Designing a minibinder against a DUF302 domain-containing protein

The binder covered a surface of strands and adjoining loops on a DUF302 domain-containing protein from Acidobacteriota. Two helices of the 79-residue binder lay against this mix of charged, polar and hydrophobic side chains. All structures and binding effects were computed by a model rather than measured.

Target sequence: MRMAVGCLAAVLVLAGFGWGQEADQSQPPQEQKPPTLNPQPGPSLGGGPRTATTNDARKLLRIRTLYVQRMDNSLSDRLLENLAKMGRIRIVTAAKGADAVMRGSCLESRRLKRVHSEVFIADRNGASVWQDDLYRPYNPPALQKAVEDTALLVVQHLTDSIRTAEGQ

Starting binder, the first working design: PSPALRRRYHRRQRRYERARRQLRRVERRLAARYRARDAGDDDDDEEAIDRLEDEQERLFPRYDRAKERFRRVAAEYNQ

Here is the predicted structure of the unmutated complex.
């Protein structure tokens, strides 16, 4: 009988230290400061932070054409560039007749120094099929890189969601 | 999915959507005020910006928790 289960996690924990501060001030902090607006970390072994949600996997797989609605801060332009590279879904120029519509918003938070973006895919009836909701850090007022990174991540997450749905 | 899972899915979806709308309302108001300030419409709006930023910081943990709870049930629902 092999009980060789579970010593692997220790190594990964040490690799995560690179994001931790060096503990020059190792005092137990009170939670009296205004709460830091960080998303909860995603589950550990699923890869990085999990920000996307598939609401209907079967409908997601049936989307062949997509209309992308205009979004703040040129997010829609960056999304179009990345969707064209992924090749699975054809981008169309009108919502009428498209299998689905991608909508979203992209808003800066200057105190928190991040861009908060939401992206939704809905079918012809407006029913939600897929969504992503994420942050990217930036140095105000320069948004360009954070928006570029957002679009890249959203399309990566969409690709991963499609692959997951195909395996079902 | 089971009837119980469907009820959880829809309940968590509604809670997430409510929290999301509250947060996005604050974020849109902040964006408008940032634009006005950048354009030189300077007045006593700095206190209003501070209050909105405080509200954003209070709403975000609620929103983030509701999002994560919905994400988990949505993953189960779509298996």
């Amino acid at each position: 009988m092999r009980m060789a289960v579970g010593c692997l996690a220790a190594v990964l924990v040490l690799a995560g230290f690179g994001w931790g501060q060096e503990a020059d001030q190792s005092q137990p902090p009170q939670e009296q400061k205004p709460p830091t607006l960080n998303p909860q970390p995603g589950p550990s072994l699923g890869g990085g932070p999990r920000t996307a949600t598939t609401n209907d996997a079967r409908k997601l797989l049936r989307i062949r054409t997509l209309y992308v609605q205009r979004m703040d801060n040129s997010l829609s332009d960056r999304l179009l560039e990345n969707l064209a590279k992924m090749g699975r879904i054809r981008i169309v120029t009108a919502a009428k007749g498209a299998d689905a519509v991608m909508r979203g918003s992209c808003l800066e938070s200057r105190r928190l120094k991040r861009v908060h973006s939401e992206v939704f895919i809905a079918d012809r009836n407006g029913a939600s099929v897929w969504q992503d909701d994420l942050y990217r850090p930036y140095n105000p007022p320069a948004l360009q890189k954070a928006v570029e990174d957002t679009a890249l991540l959203v399309v990566q997450h969409l690709t991963d969601s499609i692959r997951t749905a195909e395996g079902q | 999915p089971s009837p119980a899972l469907r009820r959880r899915y829809h309940r968590r979806q509604r809670r997430y959507e409510r929290a999301r709308r509250q947060l996005r309302r604050v974020e849109r108001r902040l964006a408008a005020r940032y634009r006005a300030r950048d354009a030189g419409d300077d007045d006593d709006d700095e206190e209003a910006i501070d209050r909105l930023e405080d509200e954003q910081e209070r709403l975000f943990p609620r929103y983030d928790r509701a999002k994560e709870r919905f994400r988990r049930v949505a993953a189960e629902y779509n298996q």

1. The first trial was P61N+Y63F, on helix 2. Binder P61 had no steady contact, while Y63 hydrogen-bonded to target H116 and D133 and packed against H116. Following these mutations, the complex showed essentially unchanged predicted binding, and they were not kept. N61 stayed clear of the target, and F63, lacking the hydroxyl, only grazed it. Those hydrogen bonds seemed dispensable here.

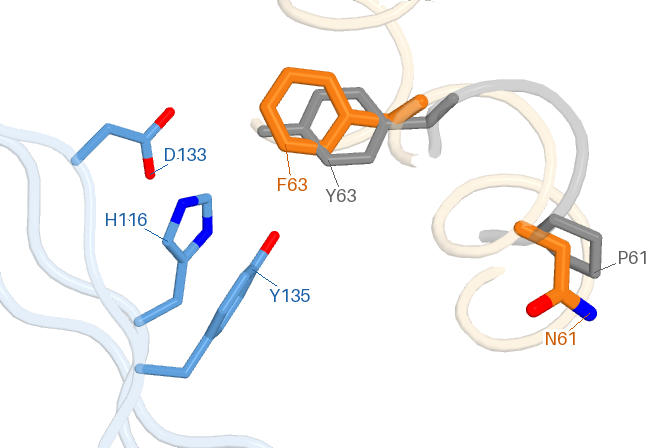
Y63F and P61N near target H116, D133 and Y135, with old side chains gray, new ones orange and target residues blue. Here and below, any dashes link polar atoms that lie close in one sampled model; the discussion ignores those that don't recur across predictions.

2. E53N replaced a helix 2 glutamate that packed against target R111 and formed a salt bridge with it. The E53N form was predicted to perform worse than the working design and was dropped. N53 still touched R111 but could not pair with its charge, suggesting that this arginine-bearing loop preferred an acidic neighbor.

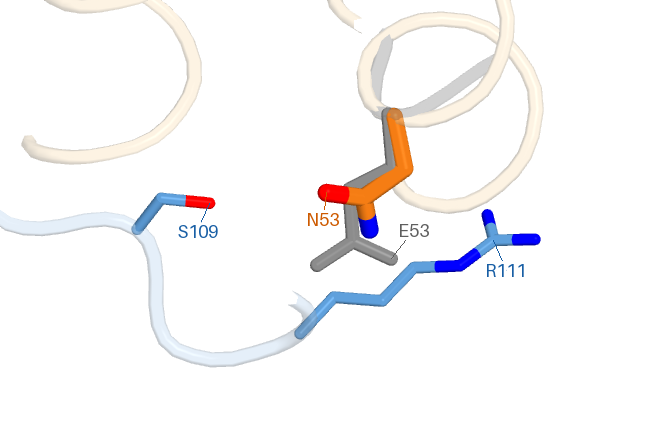
E53N beside target S109 and R111.

3. Next came R24F+R71F. On helix 1, binder R24 hydrogen-bonded to target S105 and H116 and formed a salt bridge with E118; on helix 2, R71 pressed against the like-charged target R50. The prediction for R24F+R71F: a better binder, which became the working design. F24 packed against target S105, H116 and E118, and F71 against T51 and A52. Added nonpolar contact or relief of repulsion may have helped, but neither mutation was tested alone.

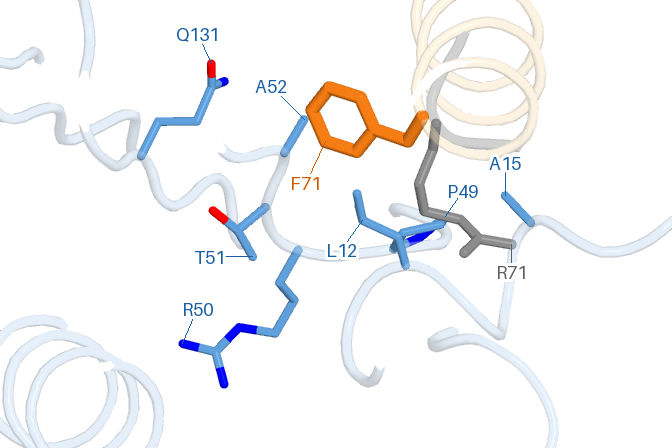
R71F with target R50, T51, A52 and nearby residues.

4. R37E reversed a helix 1 charge that sat close to target R110, another positive side chain. Here is what R37E did in the model: it left affinity about the same, so it was not adopted. E37 formed a salt bridge with R110, but the binder shifted and its F24 lost contact with target H116 and E118. Better local charge pairing brought no net gain.

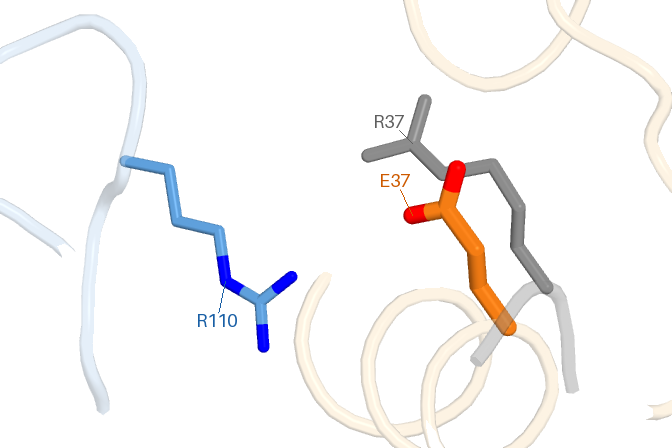
R37E beside target R110.

5. R11L altered a helix 1 residue with no steady target contact. Introducing it left predicted affinity essentially unchanged, and R11 was retained. L11 made no contact either, consistent with a position outside the interface.

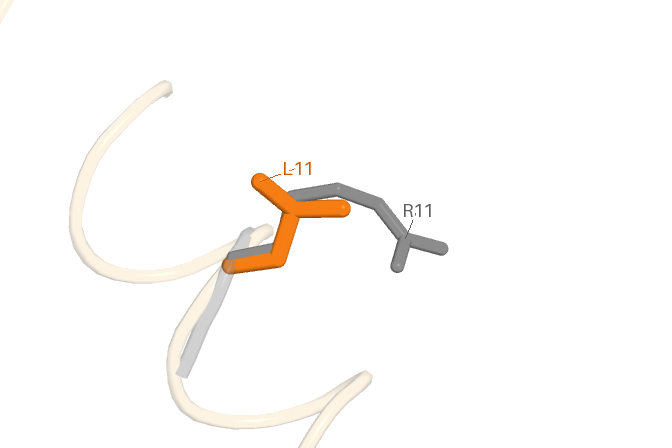
R11L, with no target residue close enough to be drawn.

6. K67N shortened a helix 2 lysine that lay against target D133 in a salt bridge. In terms of predicted binding, it was a step backward and was discarded. N67 had no steady contact, and the binder took a different pose. The lysine's reach and charge probably helped hold helix 2 in place.

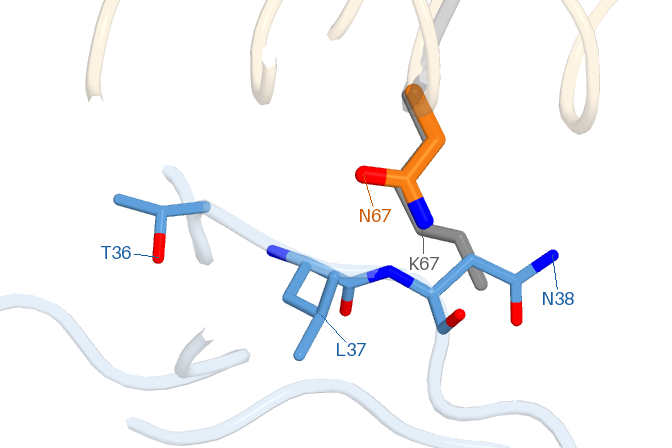
K67N with target T36, L37 and N38.

7. In R8V+F71I, binder R8 on helix 1 had no steady contact, while F71 rested on target T51 and A52. Following these mutations, modelled binding was about the same, and the working design stood. V8 remained off the interface, and I71 packed against target R50 and T51. An aromatic ring was apparently not essential there.

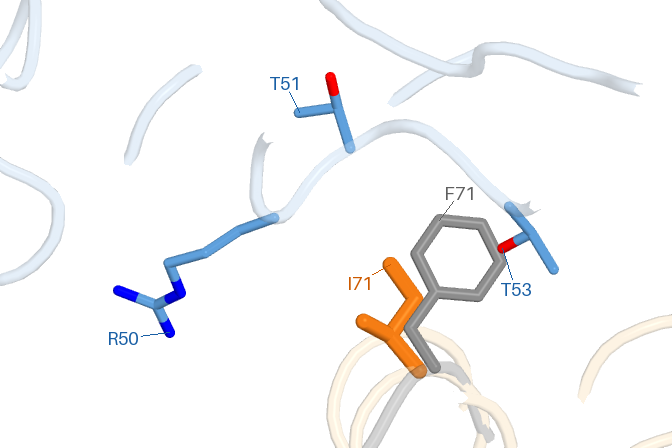
F71I near target R50, T51 and T53.

8. E53Y+Q56V+E68R changed helix 2. Binder E53 paired with target R111, Q56 hydrogen-bonded to target S109, and E68 only brushed target P49. This form was predicted to perform far worse than the working design and was dropped. The model could not place it reliably, so its contacts were unknown. Losing polar partners for target S109 and R111 was a plausible cause, though no single mutation could be blamed.

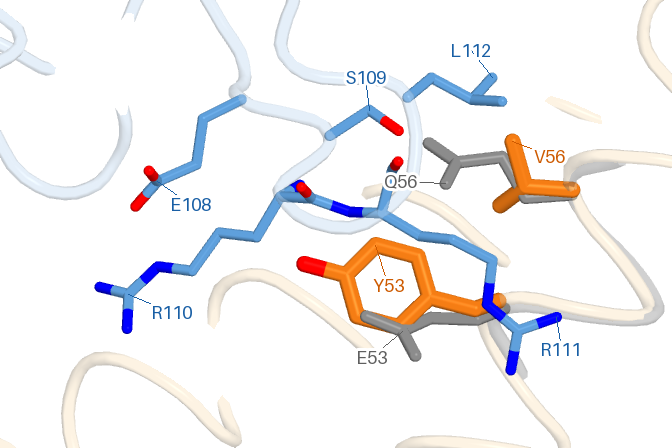
E53Y and Q56V laid onto the earlier pose, beside target residues E108 to L112.

9. E27L replaced a helix 1 glutamate that packed against target L107 and H116 and hydrogen-bonded to H116. The model's verdict on E27L: a better binder, and the new working design. L27 kept the packing without the hydrogen bond. As the pose shifted, binder F24 reached target S117 and binder R28 reached L107, although binder E53 lost its salt bridge. Leucine probably suited the hydrophobic L107 better than a carboxylate, which is costly to strip of water.

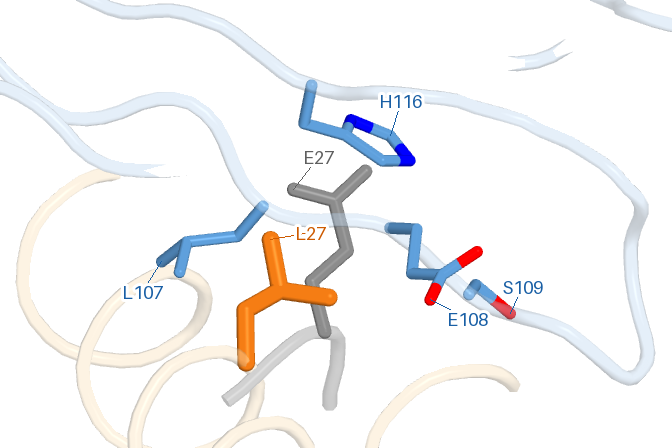
E27L with target L107, E108, S109 and H116.

10. In R20W+F71V+R72I, binder R20 on helix 1 formed a salt bridge with target E118 and packed against F120. Binder F71 now lay on target R50 and T51, and R72 had no steady contact. Here is what the combination did: it sharply lowered predicted affinity and was rejected. W20 only hydrogen-bonded to E118, V71 touched target P39 instead, and I72 made no contact. Binder Y16 also lost its hydrogen bond to target D133. The missing charge pair or the smaller side chain at 71 could have contributed.

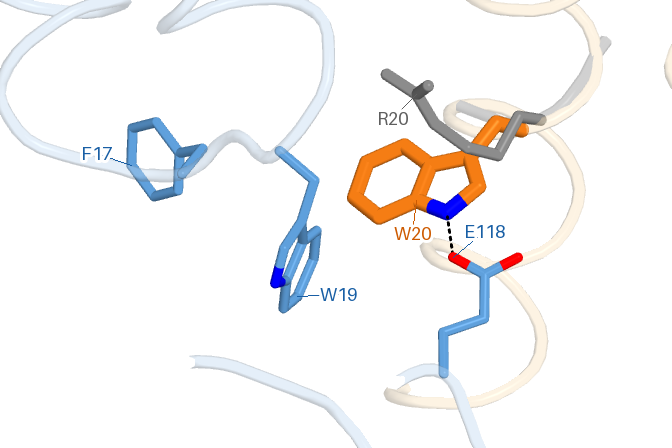
R20W with target F17, W19 and E118.

11. D54S removed a helix 2 salt bridge to target R111. Introducing it left modelled affinity about where it was, and D54 stayed. S54 hydrogen-bonded to R111 instead, which perhaps sufficed with the binder's acidic D50, E53 and E57 nearby.

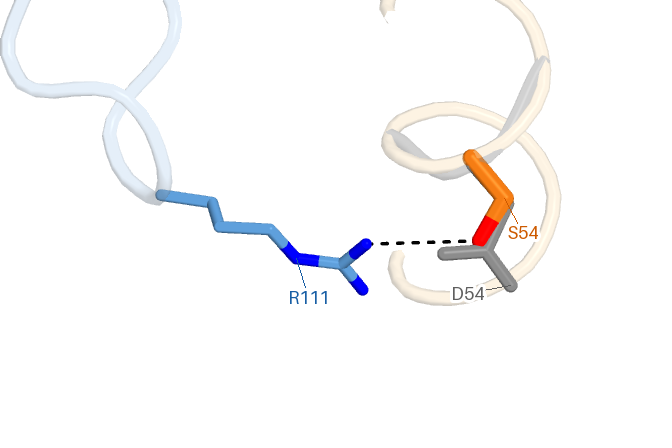
D54S beside target R111.

12. E53W+E68W placed tryptophans on helix 2. Binder E53 now hydrogen-bonded to target S109 and the R111 backbone, while E68 had no steady contact. In terms of predicted binding, this was a large step backward, and it was not kept. In a different pose, W53 packed against target L107, S109, L112 and H116, and W68 against target R50. The new packing apparently could not replace the original polar fit, though either mutation might have been responsible.

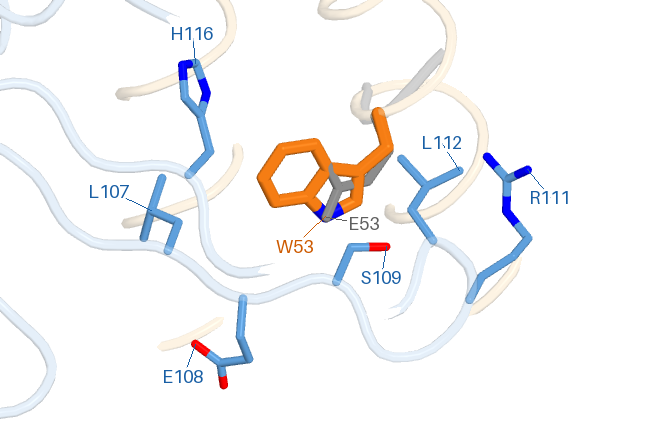
E53W with target L107, S109, R111, L112, H116 and E108.

13. In A36R+R37E+D64E, binder A36 on helix 1 had no steady contact, R37 faced target R110, and D64 on helix 2 skimmed target Y135. Following these mutations, the complex showed improved predicted binding, and this became the working design. E37 formed a salt bridge with R110, R36 made no contact, and E64 still only skimmed Y135. Binder R20 gained packing against target D133, and binder K67 against target T51. Since R37E alone had been neutral in an earlier design, the contacts did not fully explain the gain.

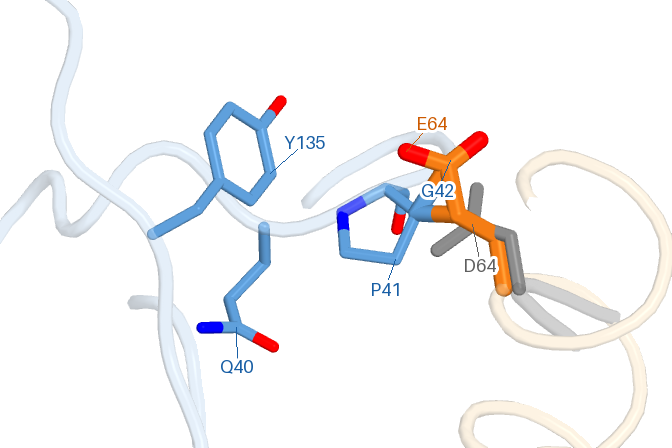
D64E with target Q40, P41, G42 and Y135.

14. In F24Y+A31G+E53D, binder F24 packed against target S105 and H116 to E118, A31 on helix 1 grazed target L107, and E53 hydrogen-bonded to target S109 and R111. This form was predicted to perform on a par with the working design and was not adopted. Y24 kept similar packing and added hydrogen bonds to the target's S117 backbone and D133. G31 lost contact, and D53 formed a salt bridge with R111. Preserving the ring at 24 and the acid at 53 probably made the changes tolerable.

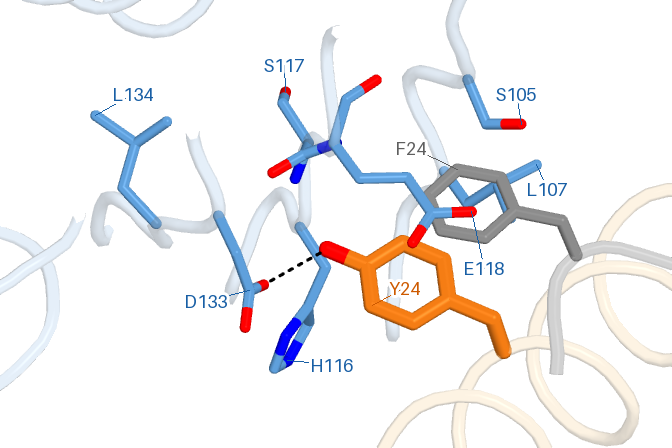
F24Y with target S105, L107, H116, S117, E118 and D133.

15. In R28N+E53W+F70S, binder R28 on helix 1 packed against target L107 and paired with E118. Binder E53 held target S109 and R111, and F70 on helix 2 lightly touched target T53. The prediction for this combination: a far worse binder, also discarded. No dependable pose emerged. The cause could not be isolated, but every variant lacking an acid at binder position 53 had fared worse.

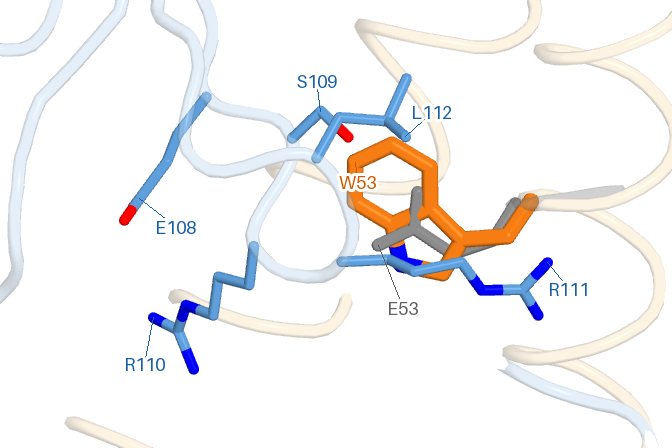
E53W laid onto the earlier pose, beside target residues E108 to L112.

The best design came from trial 13 and carried R24F+E27L+A36R+R37E+D64E+R71F. It was predicted to bind far better than the start, with a confidently modelled interface.

Final binder: PSPALRRRYHRRQRRYERARRQLFRVLRRLAARYRREDAGDDDDDEEAIDRLEDEQERLFPRYERAKERFFRVAAEYNQ

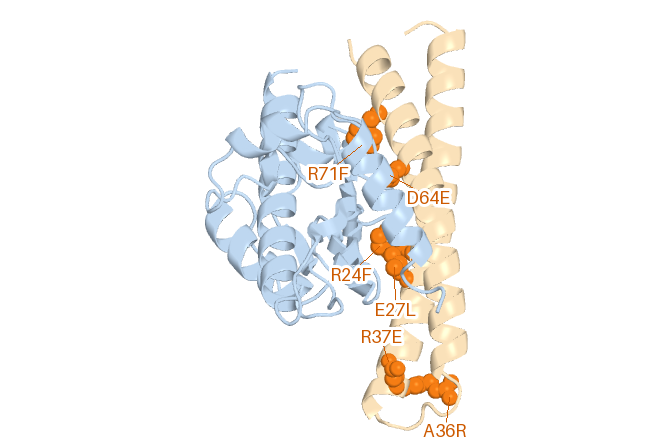
The final complex, with the target pale blue, the binder pale orange and side chains that differ from the start as orange spheres.

Overall, the predictions favored nonpolar packing on the target's strands, flanked by complementary charges. The packing came from an aromatic ring at binder position 24 and leucine at 27, over target H116 and L107, with phenylalanine or isoleucine at 71 near target T51. The target's R110 and R111 loop favored acidic partners, especially at binder position 53, while 54 tolerated serine. Target D133 favored lysine at binder position 67, and the best design kept binder R20 and R28 against target E118. The changes to avoid were neutral or bulky residues at 53 and loss of the lysine at 67 and, less certainly, removal of the arginines at 20 and 28.